Shaping an antibody against a P2X7-like receptor

A glutamate on one of the target's helices points into the heavy chain of an antibody, where arginines meet its negative charge. It belongs to a P2X purinoceptor 7-like protein from the Aplocheiloidei killifish, and the sequence here may be just one domain of it. Every structure and every effect on binding below comes from computer prediction, with nothing measured.

The target: MPEAAAAETMEDRMAPVSEWCTCGHCSSLSPVENVCCRETPKVMNRCEQVGVYTCITDHPGFQLVALNPYVLQAVYGTYVQLFGEMPETMLNSRYRHLAYRNVVRWCWGYLGQHIRVVIPSCIVTRIRQEFPEDGLYRGFLPPLHF

The starting antibody Fv, heavy and light: VH: QVQLQESGPGLVAPSQSLSITCTVSGFSLRSYIMNWVRQPPGKGLEWLGMINRFDLKSYNSALKSRLSISKDNSKSQVFLKMNSLHTDDTARYYCARNRGTSLLYWGQGTTLTVSS VL: DIVLTQSPASLSASVGETVTITCRASGNIGNDLAWYQQKQGKSPQLLVYSASNLADGVPSRFSGSGSGTQYSLKINSLQPEDFGSYYCQHLRYNLATFGGGTKLEIK

Computed backbone of the complex, before any changes:
């Protein structure tokens, strides 16, 4: 996205979740991440293929692609072949990183280094619920890399 | 105070094009989904289309070939264009703003008559 | 596309009666259904969203219910100001649709 469009998106996305969410599963995260799966054509296309008309997190494939730790372990092997091992990180941080990568690959395919996509907040929220950050709800921890 | 106001030509001949403007105030158009709905005299509501926060557009499938929705965020205006008008397009035209999947705020509507 | 079928198309009832209007969807809509009231010569007003939640300022004599493909709007203790038309509405894949409407005439 152009730099000017990104700035407008940040300001425009400060409205309450109930105003812009049409899938029922979004949370307010940050202006850049306050996006619904129903506003994202690539994600909607996955829902339409199987007749899921509400949220991508209700898609049966989402459970496998994003939330299955055995799938994520297998994907980690491929990740290591391409990028080397991740630095020492907590297991849930690794799983979240891999889940985000899997969802992007699943919905957008190969994106090269110069293309970034905004992962809808409903997706991010559901992945965080499955693989929570240790200590996050008890206070502030330094961000983990990856 | 949220307000929506439609304005249009009132009377148009068949085969010509319609252009209706919805001017909004009390909210940033960039943050909300906007819809067009029409109601022929004595009949029910018919959804025409929407434009979301990122300019993604969706249209009533029966009318899609004749409809175009656009907006100008800086002017707080949403536009409906409909081509190849028929007398059956005579209706009151509303703009409406979503709240989630519902249409919470509606304009007063503007009447279009298509007549030779 | 989802088709919404409302019944009855018109209805007459007396003040104080309870009426029920139904909306049947051609497929499961997951409680993503809204109800609107439209008084003669005025714009529609949201009554119910998400099948059963009352919009702000709507009297508690209105209630929505249903699941799957069958939904209802109930008006208890009908008042003279409840005269008008009622519409159900659903949004699927960013495509909205309205039911055919129910005209409520109060005797």
């Amino acid at each position: 996205m152009p730099e000017a469009a990104a700035a407008e998106t940040m300001e425009d996305r400060m409205a309450p979740v109930s105003e812009w969410c049409t899938c029922g599963h979004c949370s307010s995260l940050s202006p850049v991440e306050n996006v619904c799966c129903r506003e994202t054509p690539k994600v909607m296309n996955r829902c339409e293929q199987v007749g899921v008309y509400t949220c991508i997190t209700d898609h049966p494939g989402f459970q496998l692609v994003a939330l299955n730790p055995y799938v994520l372990q297998a994907v980690y092997g491929t990740y290591v072949q391409l990028f080397g091992e991740m630095p020492e990180t907590m297991l849930n941080s690794r799983y979240r990183h891999l889940a985000y990568r899997n969802v992007v690959r699943w919905c957008w395919g190969y994106l090269g280094q110069h293309i970034r996509v905004v992962i809808p907040s409903c997706i991010v929220t559901r992945i965080r619920q499955e693989f929570p950050e240790d200590g996050l709800y008890r206070g502030f921890l330094p961000p983990l890399h990856f | 105070q949220v307000q929506l106001q439609e304005s249009g030509p009132g009377l148009v001949a068949p085969s010509q094009s319609l252009s209706i403007t919805c001017t909004v105030s009390g909210f940033s158009l960039r943050s909300y989904i906007m819809n067009w709905v029409r109601q022929p005299p004595g009949k029910g509501l018919e959804w025409l289309g929407m434009i979301n926060r990122f300019d993604l557009k969706s249209y009533n499938s029966a009318l899609k070939s004749r409809l175009s929705i656009s907006k100008d965020n800086s002017k707080s205006q949403v536009f409906l264009k409909m081509n190849s008008l028929h007398t059956d397009d005579t209706a009151r035209y509303y703009c409406a703003r979503n709240r989630g999947t519902s249409l919470l705020y509606w304009g007063q509507g503007t009447t279009l008559t298509v007549s030779s | 596309d989802i088709v919404l079928t409302q019944s009855p198309a018109s209805l007459s009832a007396s003040v104080g009666e309870t009426v029920t209007i139904t909306c049947r969807a051609s497929g499961n809509i997951g409680n993503d259904l809204a109800w609107y009231q439209q008084k003669q010569g005025k714009s529609p007003q949201l009554l119910v969203y998400s099948a059963s939640n009352l919009a702000d300022g709507v009297p508690s004599r209105f209630s929505g219910s249903g699941s799957g493909t069958q939904y209802s709007l109930k008006i208890n203790s009908l008042q003279p100001e409840d005269f008008g038309s009622y519409y159900c509405q659903h949004l699927r894949y960013n495509l909205a649709t309205f039911g055919g409407g129910t005209k409520l005439e109060i005797k």

Numbering runs sequentially along each chain. That glutamate is target Glu19, paired with heavy Arg97 and Arg99. The heavy loops also reach target Asp12 and Glu39, while the light chain covers target Tyr53 and its neighbours. Each candidate is built on the best design so far, the parent, and compared with it.

The first candidate combines heavy S31T, heavy L56Q and light D32T. Heavy Ser31 rests on target Asp12 and hydrogen-bonds to its backbone, heavy Leu56 lies against target Pro41, and light Asp32 has no stable partner. When these swaps enter the parent, predicted binding weakens. The complex has no reliable placement, and the loss cannot be pinned on any one swap.

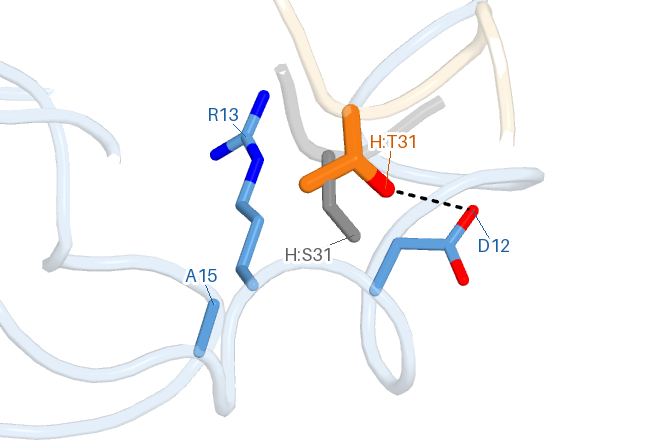
Heavy S31T near target Asp12, Arg13 and Ala15, with the old side chain gray, the new one orange and target residues blue. Throughout, dashed lines are the polar contacts of just the one model drawn; only those that persist from model to model count as bonds in the text.

Next comes heavy S31T alone, replacing the same serine beside target Asp12. Modelled binding deteriorates, again without a trustworthy pose. Threonine keeps the hydroxyl but adds a branching methyl, which may fit poorly in these particular surroundings.

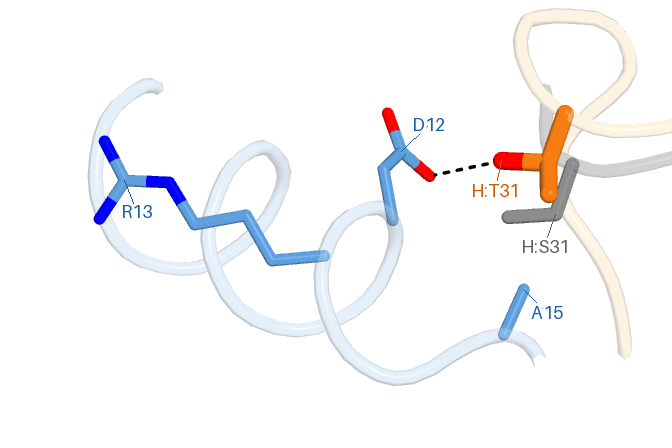
Heavy S31T beside target Asp12, Arg13 and Ala15.

Heavy R30H replaces an arginine that leans on target Asp12 and forms a salt bridge with it. This form is predicted to grip the target less tightly, and its position is uncertain. Histidine is shorter and mostly uncharged at neutral pH, so it probably cannot match arginine's reach or attraction.

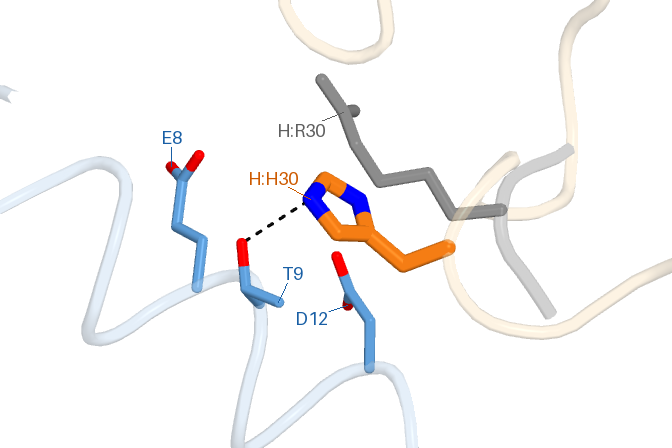
Heavy R30H with target Glu8, Thr9 and Asp12.

Heavy S28D changes a serine that hydrogen-bonds to target Asp12. The model estimates diminished binding and offers no dependable pose. Repulsion is a plausible cause, since the swap sets one negative charge beside another.

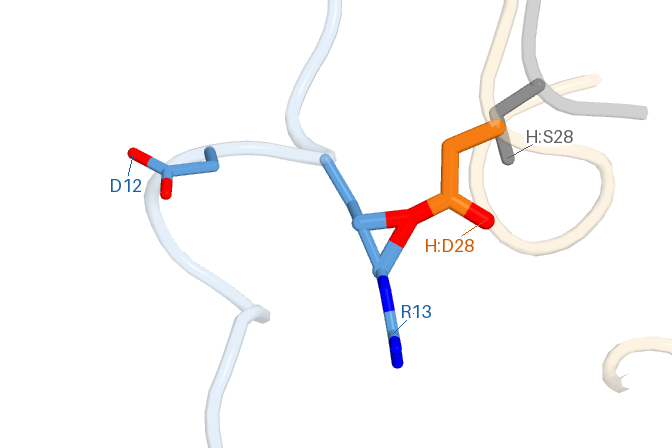
Heavy S28D near target Asp12 and Arg13.

Heavy I33L alters a residue that only grazes target Thr22. With leucine in the parent, computed binding weakens and the docking becomes unclear. So faint a contact does not explain the loss, though moving the side chain's branch point might disturb the antibody's own packing.

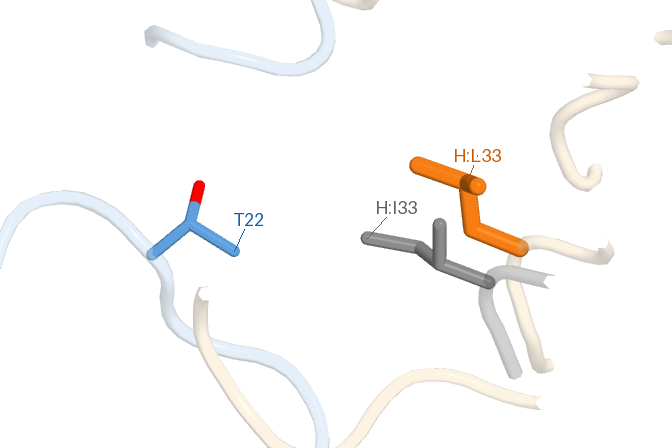
Heavy I33L next to target Thr22.

Another candidate joins heavy R99Y, light L91S and light N94P. Heavy Arg99 lies along target Glu19 in a salt bridge, light Leu91 touches target Thr22, and light Asn94 sits against target Met44 while bonding to the backbone of target Arg38. Predicted binding deteriorates sharply, leaving no convincing pose. The swaps remove a charge, shrink a hydrophobic side chain and put a rigid proline in place of a hydrogen-bonding residue. Any of these could contribute.

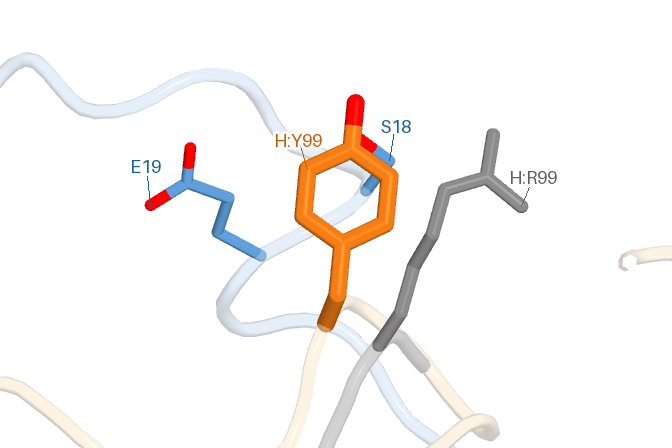
Heavy R99Y with target Ser18 and Glu19.

Heavy S31T now appears with heavy T101S and light A96W. Heavy Ser31 contacts target Asp12 as before, heavy Thr101 rests on target Thr22, and light Ala96 makes no lasting contact. This form is predicted to grip far more tightly, and it becomes the parent.

Heavy Thr31 keeps the bond to the target Asp12 backbone, and heavy Ser101 bonds to the backbone of target Thr22. Heavy Tyr32 and Asn98 gain hydrogen bonds to target Glu19, and light Tyr93 picks up target Cys47. Light Trp96 has no steady target contact here, but its bulk may brace the loops. Since S31T lost ground alone, the gain presumably depends on one or both of its companions.

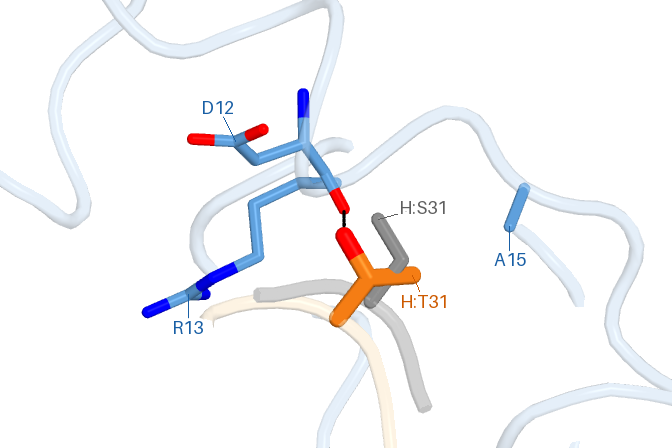
Heavy S31T alongside target Asp12, Arg13 and Ala15.

The next candidate carries heavy F54I, light L91D and light Y93M. Heavy Phe54 nestles against target Arg13, Val35 and Glu39, and light Leu91 meets target Thr22. Light Tyr93 spreads across target Met44, Cys47, Glu48, Val52 and Tyr53, bonding to the Val52 backbone. The model estimates that these swaps diminish binding, so the parent stays.

Light Asp91 gains a salt bridge to target Arg38, and light Met93 keeps part of the tyrosine's patch. However, heavy Ile54 merely brushes target Glu39, and light Asn28 lets go of target Tyr53. The new charge pair may be too little to repay the lost aromatic surface, although the swaps are not separated.

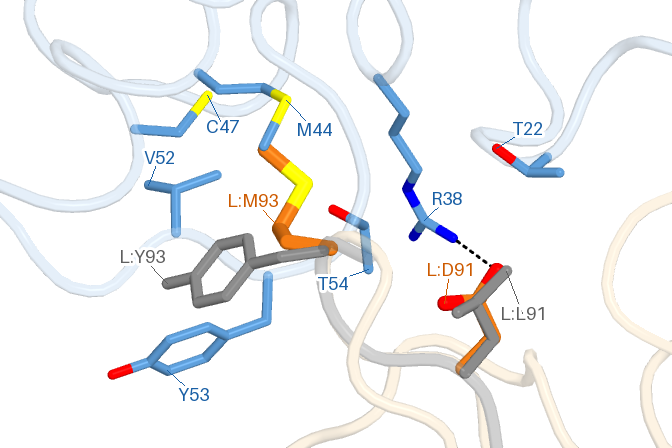
Light Y93M and L91D among target Thr22, Arg38, Met44, Cys47 and Tyr53.

Light D32T is tried alone, at an aspartate that now just skims target Thr22 and Arg38. When it is introduced, predicted binding improves, and the swap is carried forward. The contacts do not say why. Light Thr32 has no consistent partner, and hydrogen bonds vanish between heavy Ser101 and target Thr22 and between light Asn28 and target Tyr53. Shedding a poorly paired charge near the interface may help.

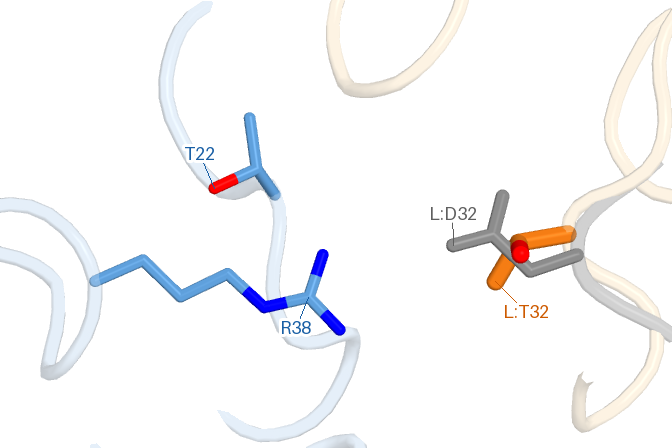
Light D32T near target Thr22 and Arg38.

Heavy S101G removes a side chain that lightly touches target Cys21 and Thr22. Modelled binding deteriorates, and the serine stays. Glycine makes the same faint contacts, so the cause may lie in the extra flexibility it gives the loop.

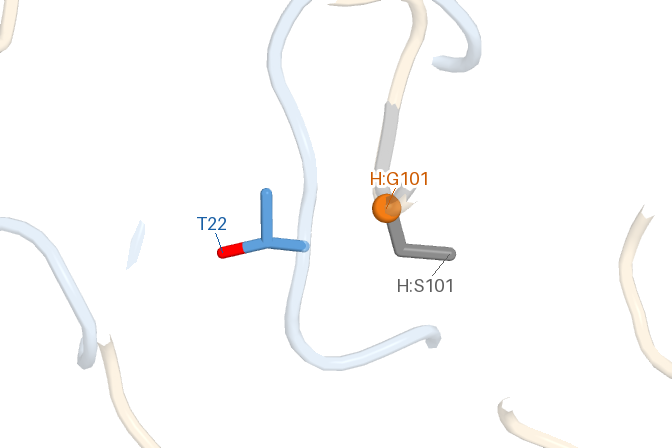
Heavy S101G beside target Thr22.

Heavy S28T, heavy F54M and light Y93N arrive together. Heavy Ser28 now scarcely reaches target Asp12, heavy Phe54 still covers target Arg13, Val35 and Glu39, and light Tyr93 lies on target Met44, Cys47 and Glu48. This form is expected to grip far less tightly, and it finds no credible pose. Both candidates that replace this aromatic pair fare worse, suggesting that at least one of the rings matters.

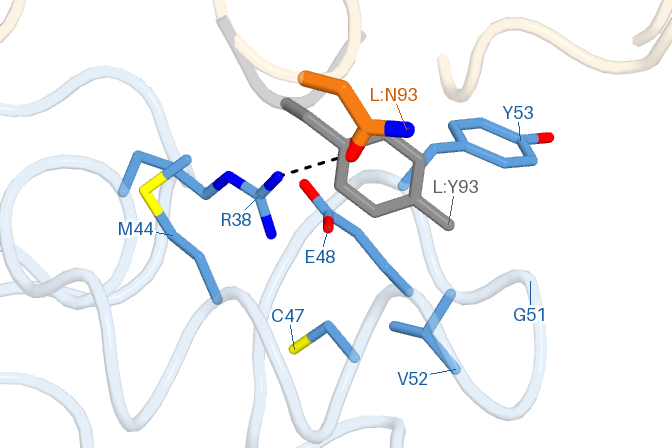
Light Y93N amid target Arg38, Met44, Cys47, Glu48 and Tyr53.

The following swaps are heavy R30N, D55K and R99Y. Heavy Arg30 rests against target Asp12, heavy Asp55 has no regular contact, and heavy Arg99 still pairs with target Glu19. The model estimates greatly diminished binding.

Heavy Asn30 only brushes target Thr9 and Arg13, and heavy Lys55 finds no partner. Heavy Tyr99 lies on target Glu19 and bonds to target Ser18, but cannot form a salt bridge. Heavy Arg53 ends up close to the like charge of target Arg13, and light Tyr93 slips off target Met44 and Cys47. Losing arginines beside acidic residues is a likely contributor, though no swap can be singled out.

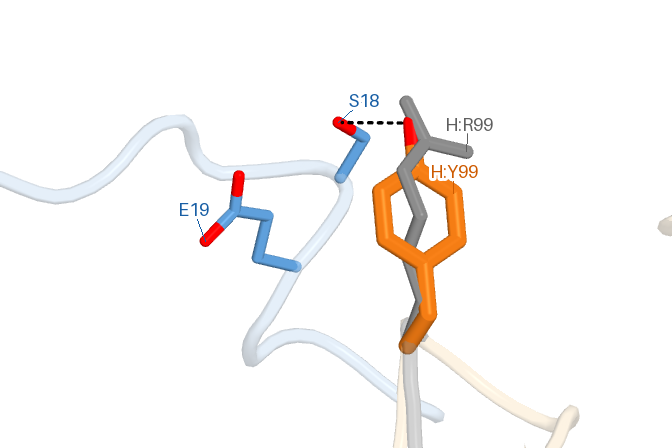
Heavy R99Y facing target Ser18 and Glu19.

Heavy Y32V replaces a tyrosine that both lies on target Glu19 and hydrogen-bonds to it. With this swap in the parent, predicted binding improves, and the valine is kept.

Heavy Val32 still touches the glutamate. Heavy Thr31 trades its bond to the target Asp12 backbone for one to target Glu19 and settles against target Ala15. The smaller valine may give the loop room to reseat. The gain comes even though heavy Arg99 loses its salt bridge and heavy Arg53 nears target Arg13, so neither change alone need spell a loss.

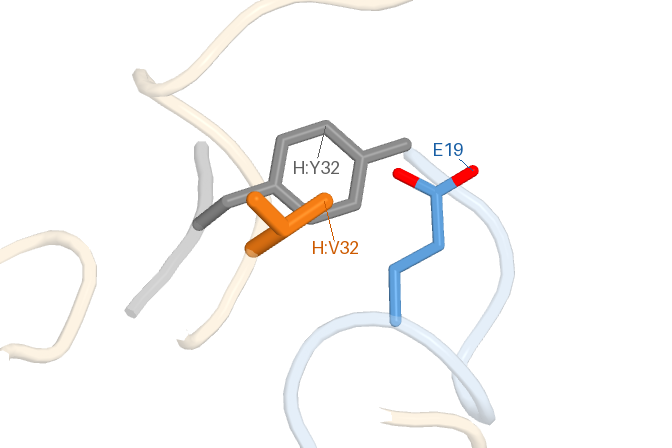
Heavy Y32V next to target Glu19.

Heavy T31I changes that threonine, which touches target Asp12 and Ala15 and bonds to target Glu19. Computed binding deteriorates, so the parent stands. Isoleucine keeps the packing but has no hydroxyl to offer the glutamate, which probably accounts for the drop. Heavy Val32 also leaves target Glu19, and light Ile2 and Tyr93 give up contacts with target Tyr53.

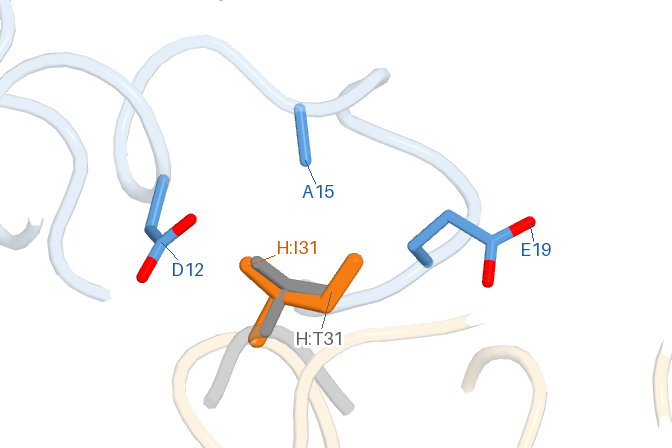
Heavy T31I with target Asp12, Ala15 and Glu19.

Heavy L56Q is tried alone, at a leucine now only loosely touching target Arg38, Glu39 and Pro41. This form is predicted to grip about as tightly, and the parent is retained. Heavy Gln56 rests on target Glu39 and bonds to its backbone, but that bond may do little more than replace one with water.

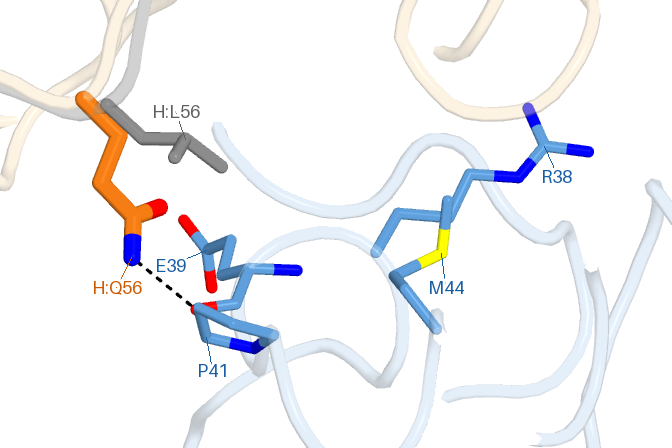
Heavy L56Q near target Arg38, Glu39, Pro41 and Met44.

The best design overall carries heavy S31T, Y32V and T101S with light D32T and A96W. Its predicted binding is far better than the start's, and its modelled interface is confident, with light Trp96 now resting on target Thr22.

Its sequence: VH: QVQLQESGPGLVAPSQSLSITCTVSGFSLRTVIMNWVRQPPGKGLEWLGMINRFDLKSYNSALKSRLSISKDNSKSQVFLKMNSLHTDDTARYYCARNRGSSLLYWGQGTTLTVSS VL: DIVLTQSPASLSASVGETVTITCRASGNIGNTLAWYQQKQGKSPQLLVYSASNLADGVPSRFSGSGSGTQYSLKINSLQPEDFGSYYCQHLRYNLWTFGGGTKLEIK

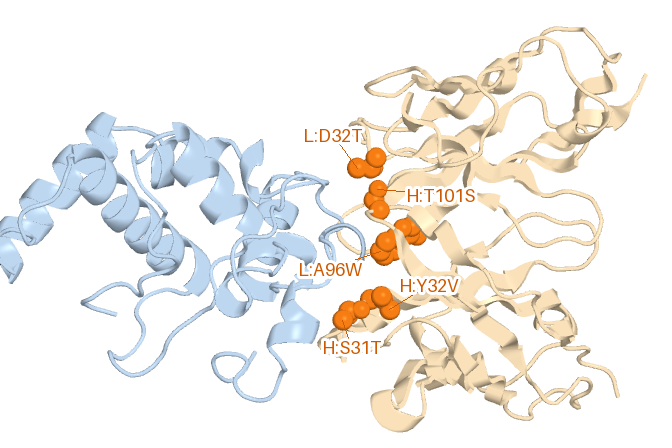
The whole final complex, with the target pale blue, the binder pale orange and side chains that differ from the start as orange spheres.

For this target, the predictions favor surrounding Glu19 with a positive charge at heavy 97, a hydroxyl at heavy 31 and, once that threonine is present, a compact valine at heavy 32. They favor arginine at heavy 30 beside target Asp12, and the best design keeps heavy Arg53 paired with target Glu39 and heavy Gly100 bonded to the backbone of target Ser18. Aromatic rings look worth keeping at heavy 54 and light 93, the latter against target Cys47, Glu48 and Tyr53, with light Asn94 nearby on target Arg38 and Met44.

Around target Thr22, the predictions prefer neutral threonine to aspartate at light 32, and favor heavy Ser101 with light Trp96 as part of a joint change. Heavy 56 accepts leucine or glutamine. They discourage acid at heavy 28, leucine at heavy 33, isoleucine at heavy 31 and glycine at heavy 101, and, less certainly, tyrosine at heavy 99.